Engineer: A tyrosine sits in a loop at the binding site of our target, the regulatory protein RecX from Anaerocolumna. Here are the sequences.

Target: MIITDLEECNKNKVKVYIDERYCFILYDREIRKYGLEKEKEIPDALVDELTNSFVKKAKKKAMDLLKNMDRTETEIKRKLEYSGYTEEIIEEAIEYVKSYHYIDDLRYACNYIHLKKQIKSRRQILGELKQKGISDTDIEEALFAEYDNEEEAIQREISKKVRDVEDLSRDEKQKLAAKLYRKGYGMDLIRRYMKLDS

Starting binder: SDPNARRALELLAEYRQFKDEMTKEEQMRILRRTAISANLFVMKKEDEGDDDDDEDEVAYERNLVLEMMAEQERVAQ

In silico complex, binder last:
């Protein structure tokens, strides 16, 4: 394998390119220690040693992100990319945490829906889970399993504002109904629970 | 007194004390976080090359927790 570039990033860090691919980032002292130079061959055994070291670091980073908080696969990927790990190393770290069920997007979606179903509309929850990078298949399966009563959600939203909707003026009803519509509740549910048709 | 080792043992003790008051999801969540913290400690000690009594205890408890998680997953199917 041939070192094709050594790109300085920070004062003491260098991106190492091998066969025109970004492979890893090293400190200046490591570059000197291993005698790495542009257009010079790098032993396959050293590349393997460094790759294994970075895979272990990426696994530790992924687990550190997960020890106190559930996260989606996409969030872990993005955080590892931001840390400078390459796609191959990230894929190994992701496979590792998936194999132990430390991450599971379907489980994440189910738990999110369970916690939010009483205060958020179906459409709002769907949009938020898509924004977290969960697949449409997992979202649909999670909604089918966990989101069973949008009527309770809209009633709870209304009860936060008023004890009896009949105590609201016409203008107040219209404002609350518009707010519920912007939160993603369907117009049939809004009319029913705001009592707009009488 | 490594923070990850302490965290793993504390979570496992909480699970053992209160598991009958937990839902299945809460049980799996606490076991999962126990396993993560234990594994972080074991991986750190592997890098250092040290072989101490705390490492052996935490590694044993990690493997036990991983077996509990696998058993619960089989039953849920």
């Amino acid at each position: 394998m041939i070192i094709t570039d050594l790109e300085e990033c920070n004062k003491n860090k260098v991106k190492v390119y091998i066969d025109e691919r970004y492979c890893f980032i090293l400190y200046d002292r490591e570059i000197r220690k291993y005698g790495l130079e542009k257009e010079k061959e790098i032993p396959d055994a050293l590349v393997d040693e460094l790759t294994n070291s970075f895979v272990k670091k990426a696994k530790k980073k992924a687990m550190d992100l997960l020890k106190n908080m559930d996260r989606t696969e996409t969030e872990i990927k993005r955080k590892l990319e931001y840390s400078g790990y390459t796609e191959e190393i990230i894929e190994e770290a992701i496979e590792y945490v998936k194999s132990y069920h430390y991450i599971d997007d379907l489980r994440y979606a189910c738990n999110y829906i369970h916690l939010k179903k009483q205060i958020k509309s179906r459409r709002q929850i769907l949009g938020e889970l898509k924004q977290k990078g969960i697949s449409d298949t997992d979202i649909e399966e999670a909604l089918f399993a966990e989101y069973d009563n949008e009527e309770e959600a809209i009633q709870r939203e209304i009860s936060k504002k008023v004890r009896d909707v009949e105590d609201l003026s016409r203008d107040e009803k219209q404002k609350l109904a518009a707010k519920l519509y912007r939160k993603g509740y369907g117009m049939d549910l809004i009319r029913r629970y705001m009592k707009l048709d009488s | 007194s490594d923070p990850n080792a302490r965290r793993a043992l504390e979570l496992l003790a909480e699970y053992r004390q209160f598991k009958d008051e937990m839902t299945k999801e809460e049980q799996m969540r606490i076991l999962r976080r126990t396993a993560i913290s234990a594994n972080l400690f074991v991986m750190k000690k592997e890098d250092e090359g040290d072989d101490d009594d705390d490492e052996d205890e935490v590694a044993y408890e990690r493997n036990l927790v991983l077996e509990m998680m696998a058993e619960q997953e089989r039953v849920a199917q």

What surrounds that tyrosine?

Analyst: It is the target's Tyr102, part of a patch with Met63, Leu66, Tyr96 and Tyr100. Charged residues, including Lys56, Lys60, Lys67 and Asp70, border the patch. The binder, a 77-residue minibinder, lays its second helix across it. All structures and binding effects here are model predictions, not experimental findings.

Engineer: In the model, does Ile36Leu in the binder tighten or loosen the complex?

Analyst: It loosens the modelled complex greatly, so the starting design remains the baseline. Both side chains, on the second helix, touch the target's Met63, Leu66, Lys67 and Tyr102, so the contacts alone don't explain it. Isoleucine branches closer to the backbone, and that shape may fit better.

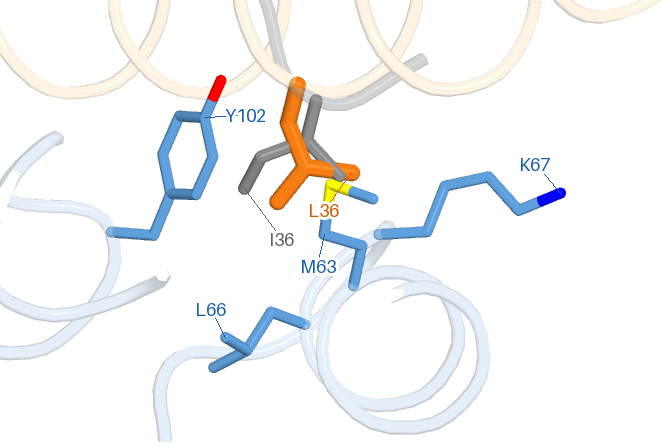
Ile36Leu beside the target's Met63, Leu66, Lys67 and Tyr102, with the old side chain gray, the new one orange and target residues blue. In every panel, a dashed line is a polar contact in that particular model; the text follows the consensus of the predictions, so the two can differ.

Engineer: Is the Ala35Val variant expected to keep, gain or lose binding?

Analyst: It is likely to keep it, and the baseline stands. Either residue rests against the target's Tyr102, so there seems to be room for a little more bulk. Elsewhere, the binder's Asn39 switches its hydrogen bond from Tyr96 to Tyr102, while its Arg7 and Arg32 lose their links to Asn68 and Asp70, respectively.

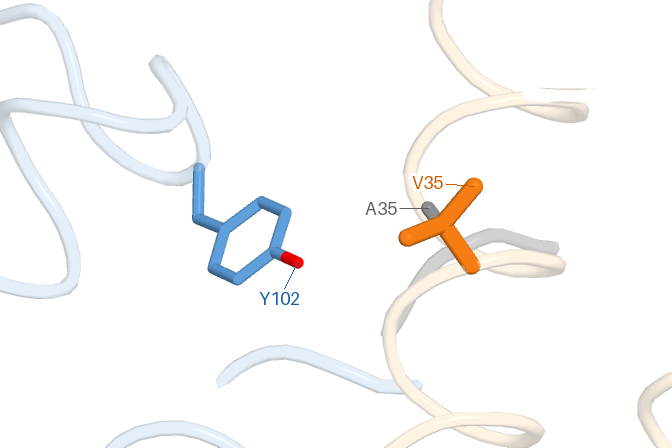
Ala35Val next to the target's Tyr102.

Engineer: How do Glu21Gln and Gln72Met together look for binding?

Analyst: Promising: predicted binding improves, and this becomes the baseline. Position 21, on the first helix, has no lasting target contact either way. On the third helix, Met72 grazes the target's Tyr100 where glutamine made no stable contact, and the binder's Met69 now lies against that ring. Its Glu46 loses a salt bridge to Lys56. Nonpolar cover for Tyr100 may help, but neither change can be credited separately.

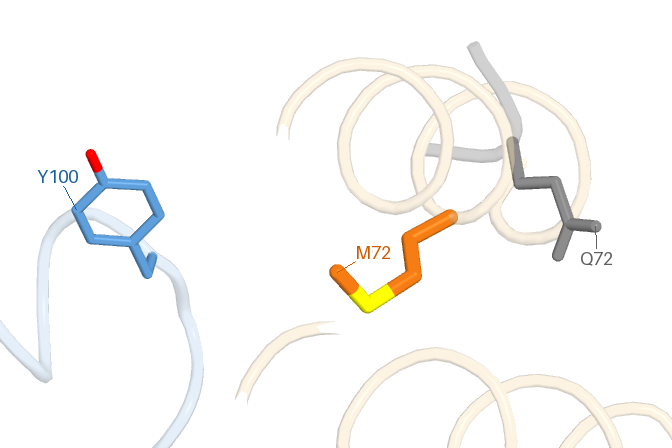
Gln72Met near the target's Tyr100, with the old binder laid onto the new pose.

Engineer: Does Arg32Glu tighten or loosen the complex?

Analyst: It loosens it severely in the model, leaving no reliable pose, so we keep Arg32. This second-helix arginine lies along the target's Tyr102 and Arg107. Glutamate might seem a natural partner for Arg107, but it is shorter and brings negative charge near the target's Asp70, which Arg32 pairs with in the starting design. Reach and charge may both matter.

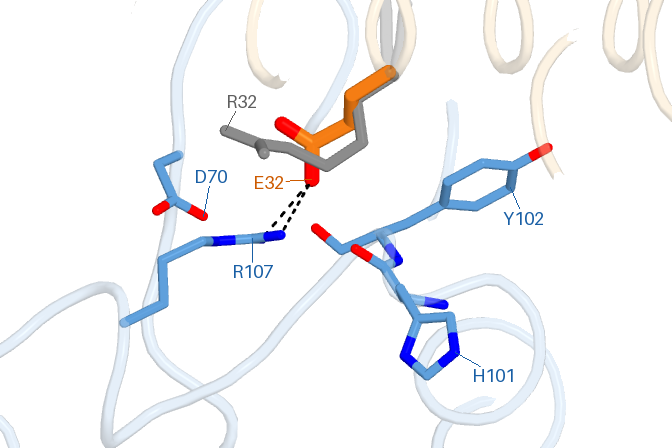
Arg32Glu among the target's Asp70, His101, Tyr102 and Arg107.

Engineer: Should Ile36Val with Met43Glu keep, gain or lose binding?

Analyst: It is predicted to lose a great deal, with no trustworthy placement, and both changes are dropped. Valine shortens the side chain that meets the target's Met63, Leu66, Lys67 and Tyr102. Glutamate puts a charge where Met43, farther along the same helix, covers Lys59, Lys60, Met63 and Tyr96. Either could weaken the nonpolar contact.

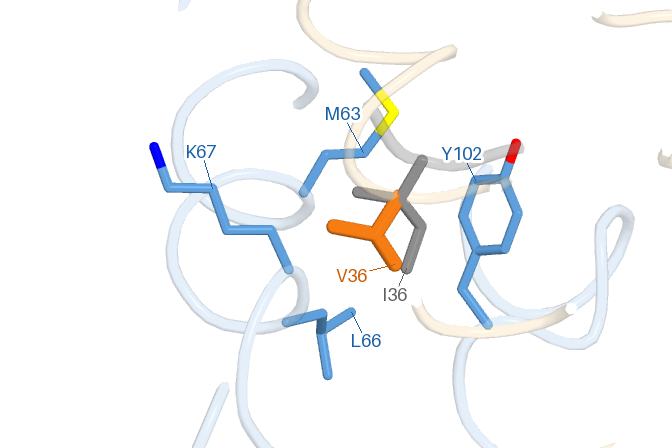
Ile36Val by the target's Met63, Leu66, Lys67 and Tyr102, with the variant laid onto the earlier design's pose.

Engineer: How does Leu40Ser plus Asp47Tyr look?

Analyst: Very poor: predicted binding collapses, the model cannot settle on a pose, and the baseline holds. On the second helix, Leu40 lies against the target's Lys60 and Met63, and Asp47 forms a salt bridge with Lys60. Serine offers little nonpolar surface and tyrosine lacks the negative charge, so both are plausible causes.

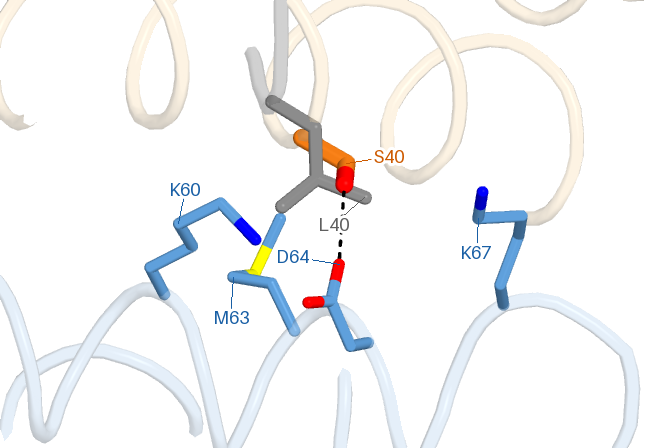
Leu40Ser near the target's Lys60, Met63, Asp64 and Lys67.

Engineer: What does Val65Ala do to the complex?

Analyst: It loosens the modelled complex, so valine stays. From the third helix, Val65 touches the target's Tyr100, while alanine makes no lasting contact. The binder's Leu40 picks up Asp64, but its Asn39 loses the hydrogen bond to Tyr96 and its Met43 leaves Lys59. Valine's bulk may help seat the neighbouring helix.

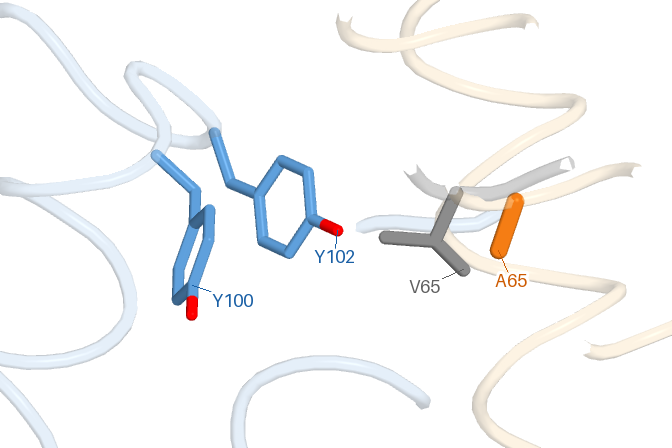
Val65Ala beside the target's Tyr100 and Tyr102.

Engineer: Is a variant with Leu40His and Met69Arg expected to keep, gain or lose binding?

Analyst: It is likely to lose binding, and neither change is adopted. His40 keeps the target's Met63, gives up Lys60, reaches Lys67 and hydrogen-bonds to Asp64. Arg69 stays against Tyr100 and adds a hydrogen bond to Tyr102. However, the binder's Glu25 loses Asn111 and its Ile36 loses Lys67. New hydrogen bonds need not repay the cost of taking polar groups out of water, which may be the trouble here.

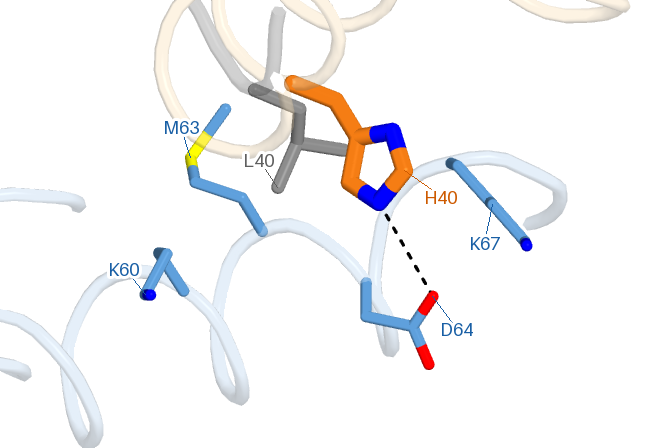
Leu40His with the target's Lys60, Met63, Asp64 and Lys67.

Engineer: How does the pairing of Asn4Asp and Glu61Leu look?

Analyst: Favorable: computed binding improves, giving a new baseline with both changes. On the first helix, Asn4 only brushes the target's Lys67, whereas the negatively charged Asp4 forms a salt bridge with it. Position 61, on the third helix, has no persistent target contact in either form. The bridge is the visible explanation, though leucine could contribute by favoring a helix.

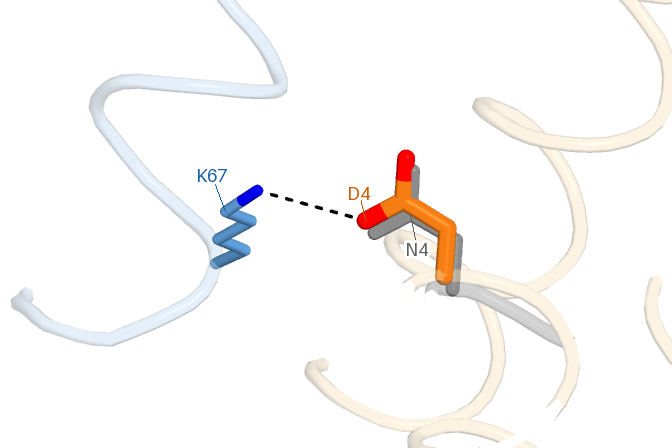
Asn4Asp next to the target's Lys67.

Engineer: Does Leu40Lys combined with Val65Ala tighten or loosen the complex?

Analyst: It loosens it drastically in the prediction, with no dependable pose, and is set aside. Lysine brings positive charge to where Leu40 meets the target's Lys60 and Met63. Alanine shortens Val65, which now just skims Tyr102. Val65Ala alone costs less on the previous baseline, which suggests that the lysine adds harm.

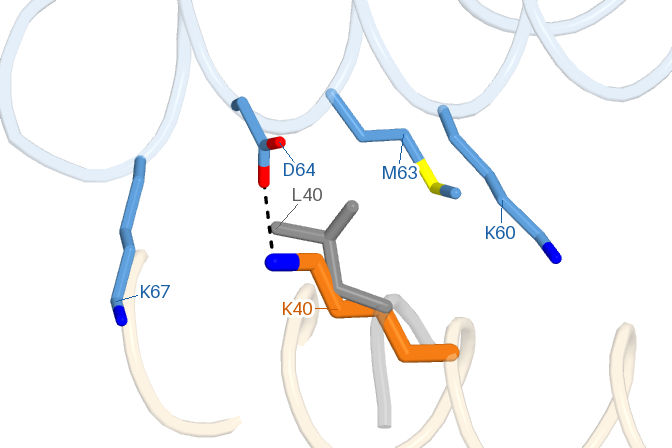
Leu40Lys among the target's Lys60, Met63, Asp64 and Lys67.

Engineer: Would Ile36Leu with Asp47Glu keep, gain or lose binding?

Analyst: It is expected to lose heavily, so the baseline stands. Leu36 retains the target's Leu66, Lys67 and Tyr102 but misses Met63. Glu47 bridges to Lys60, losing aspartate's link to Lys56. The binder's Arg32 also lets go of Asp70 and Tyr102, although the backbone of its Ala35 gains a hydrogen bond to Tyr102. Ile36Leu fares badly alone too, so glutamate's share is unclear.

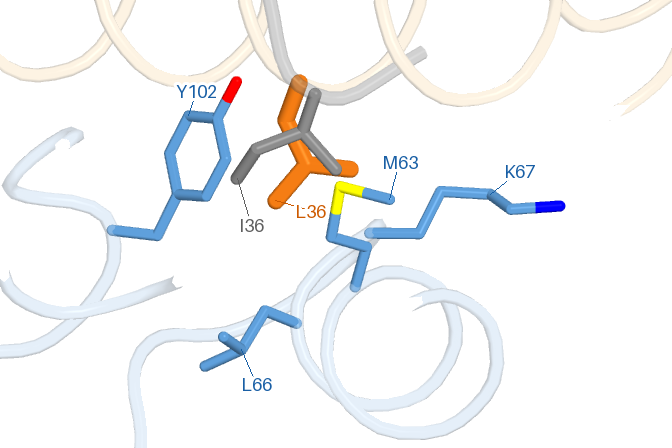
Ile36Leu against the target's Met63, Leu66, Lys67 and Tyr102.

Engineer: How does Ile36Ser look by itself?

Analyst: Very poor: modelled binding deteriorates sharply, no convincing pose emerges, and isoleucine stays. A small, polar serine probably cannot fill the space among the target's Met63, Leu66, Lys67 and Tyr102. Taken with the leucine and valine variants, this suggests a need for both nonpolar bulk and a particular shape.

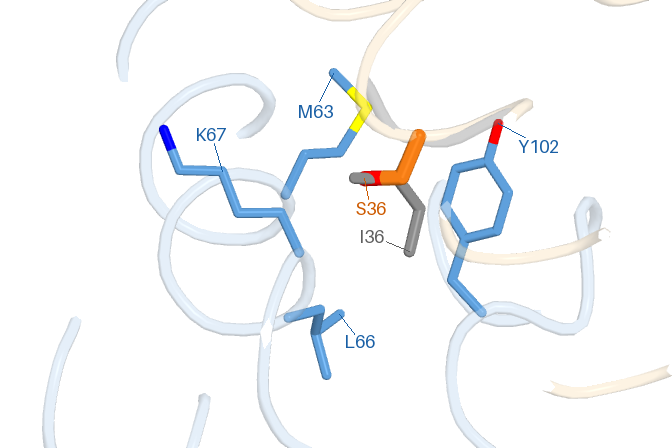
Ile36Ser amid the target's Met63, Leu66, Lys67 and Tyr102, with the variant laid onto the earlier design's pose.

Engineer: Do Ala35Leu and Met43Leu together tighten or loosen the complex?

Analyst: They loosen the modelled complex greatly, leaving its arrangement uncertain, and neither is kept. Ala35 lightly touches the target's Tyr102, and leucine may crowd a spot that tolerates valine. Met43 rests on Lys60 and Met63, where a branched leucine may fit less well than flexible methionine. The pair doesn't reveal which matters.

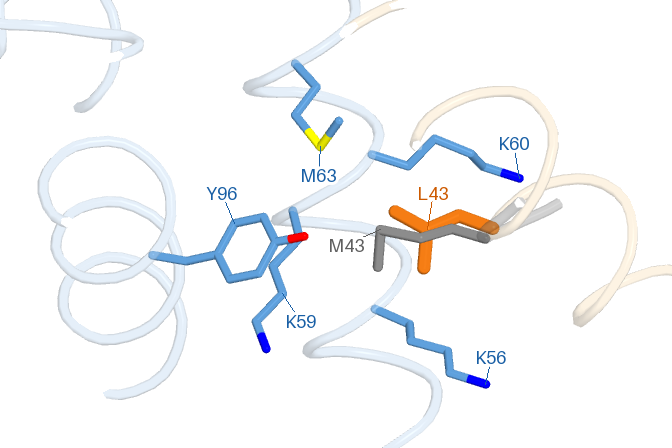
Met43Leu near the target's Lys56, Lys59, Lys60, Met63 and Tyr96.

Engineer: Is Asn39His expected to keep, gain or lose binding?

Analyst: It is likely to gain binding, and it joins the baseline. On the second helix, Asn39 touches the target's Met63 and hydrogen-bonds to Tyr96 and Tyr102. Histidine preserves all of that and also nestles against Tyr96, Tyr100 and Tyr102. Its ring seems to suit this tyrosine cluster by offering a flat surface along with hydrogen-bonding nitrogens.

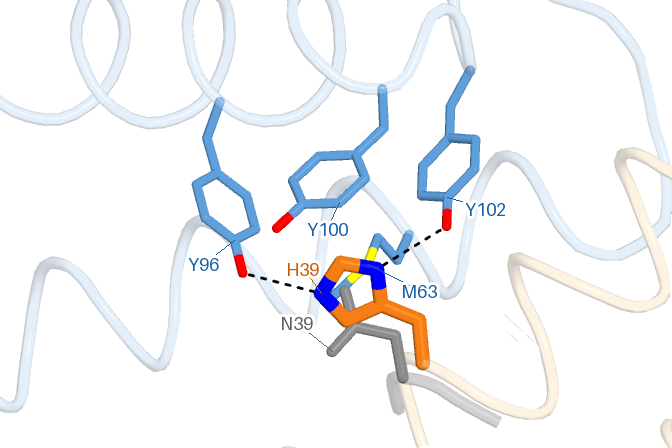
Asn39His among the target's Met63, Tyr96, Tyr100 and Tyr102.

Engineer: How does Leu40Tyr look?

Analyst: Unremarkable, with predicted binding about the same, so leucine remains. Tyrosine keeps leucine's contacts with the target's Lys60, Met63 and Asp64, reaches Lys67 and hydrogen-bonds to Asp64. Meanwhile, the binder's Arg32 loses its bridge to Asp70 and its Arg33 leaves Asn68. The gains and losses may cancel.

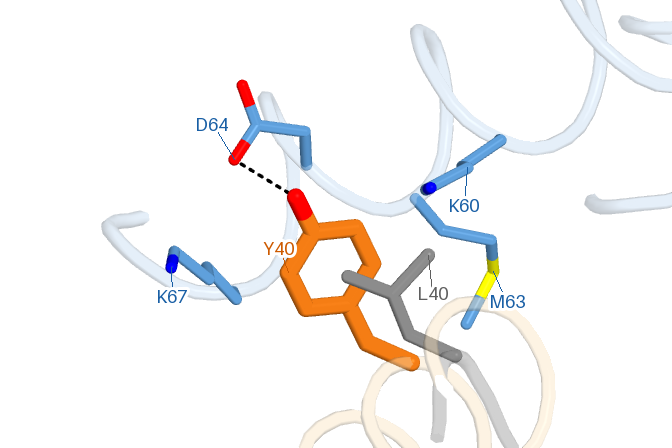
Leu40Tyr beside the target's Lys60, Met63, Asp64 and Lys67.

Engineer: Does Arg7His tighten or loosen the complex?

Analyst: Neither; the modelled complex is about as tight as before, and the baseline keeps arginine. From the first helix, both residues hydrogen-bond to the target's Asn68. That contact apparently needs neither arginine's length nor its full charge.

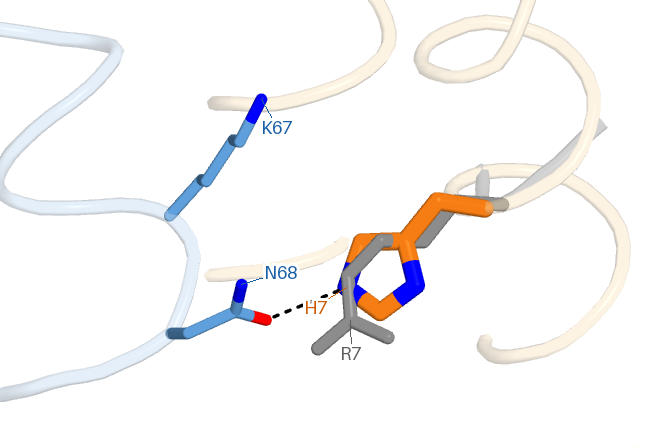
Arg7His near the target's Lys67 and Asn68.

Engineer: Should Ser37Gly with His39Phe keep, gain or lose binding?

Analyst: It is predicted to lose a lot, and both changes are discarded. Phenylalanine touches the target's Lys59, Met63 and Tyr96, but loses Tyr100 and Tyr102 and cannot make histidine's hydrogen bonds. Glycine removes Ser37's faint contact with Lys67 and may destabilize the second helix. The binder's Arg32 and Arg33 also lose their bonds to Asp70 and the Asn68 backbone, respectively. A ring alone may be insufficient, though glycine clouds that inference.

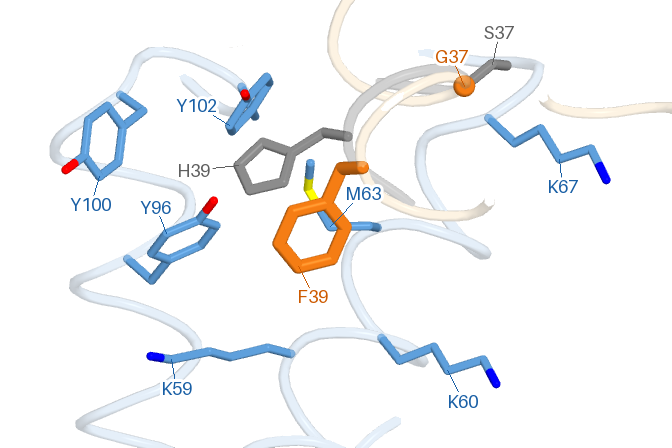
His39Phe and Ser37Gly with the target's Lys59, Met63, Lys67, Tyr96, Tyr100 and Tyr102.

Engineer: How does His39Glu with Leu40Tyr look?

Analyst: Poor; predicted binding deteriorates, and the baseline is unchanged. Glutamate keeps the hydrogen bonds to the target's Tyr96 and Tyr102 but loses Tyr100. Tyr40 again adds Lys67 and a hydrogen bond to Asp64, while the binder's Arg32 and Arg33 both lose their bridges to Asp70. Since Leu40Tyr alone is neutral, glutamate is the likelier cause, perhaps because it puts a charge among the tyrosines and lacks a ring.

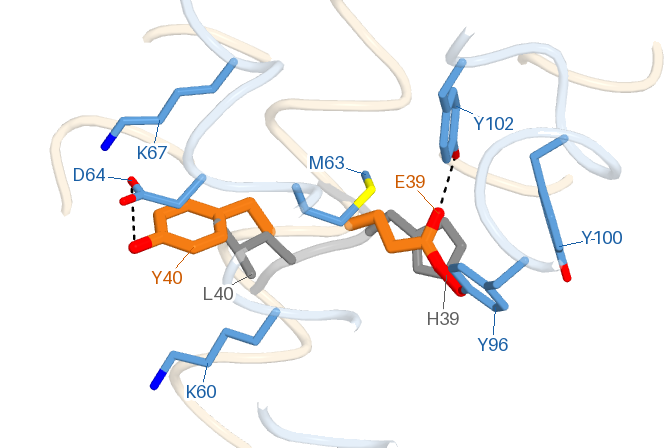
His39Glu and Leu40Tyr with the target's Lys60, Met63, Asp64, Tyr96, Tyr100 and Tyr102.

Engineer: Which design comes out best overall?

Analyst: The one carrying Asn4Asp, Glu21Gln, Asn39His, Glu61Leu and Gln72Met. Its predicted binding is far better than the starting design's, and the model is confident of its interface.

Final binder: SDPDARRALELLAEYRQFKDQMTKEEQMRILRRTAISAHLFVMKKEDEGDDDDDEDEVAYLRNLVLEMMAEMERVAQ

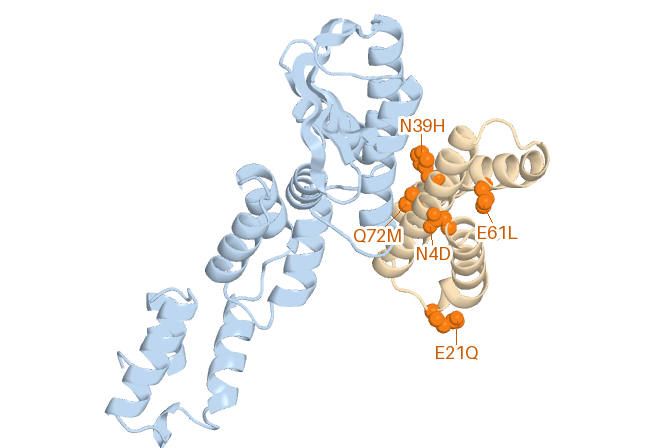
The whole final complex, with the target pale blue, the binder pale orange and side chains that differ from the start as orange spheres.

Engineer: What does this target want from a binder?

Analyst: The predictions favor a closely fitted second helix. They want isoleucine at position 36, against the target's Met63, Leu66, Lys67 and Tyr102, and histidine at 39, combining ring contact with hydrogen bonds to the tyrosines. Position 40 takes leucine or tyrosine, and 35 takes alanine or valine. Methionine at 43 is the safest choice, though its replacements appear only in pairs.

Around that core, they favor the binder's Arg32 lying along Tyr102 and pairing with Asp70, and its Asp4 and Asp47 meeting the target's lysines, although neither aspartate is isolated by a variant. Val65 and Met69 on the third helix offer nonpolar support near the tyrosines, while position 7 accepts arginine or histidine.

The predictions argue against reshaping or shrinking Ile36, reversing the charge at 32 and trimming Val65. Less certainly, they disfavor small or charged residues at 40 and glutamate or phenylalanine at 39. An extra hydrogen bond at the edge is no reason to disturb the fit of the core.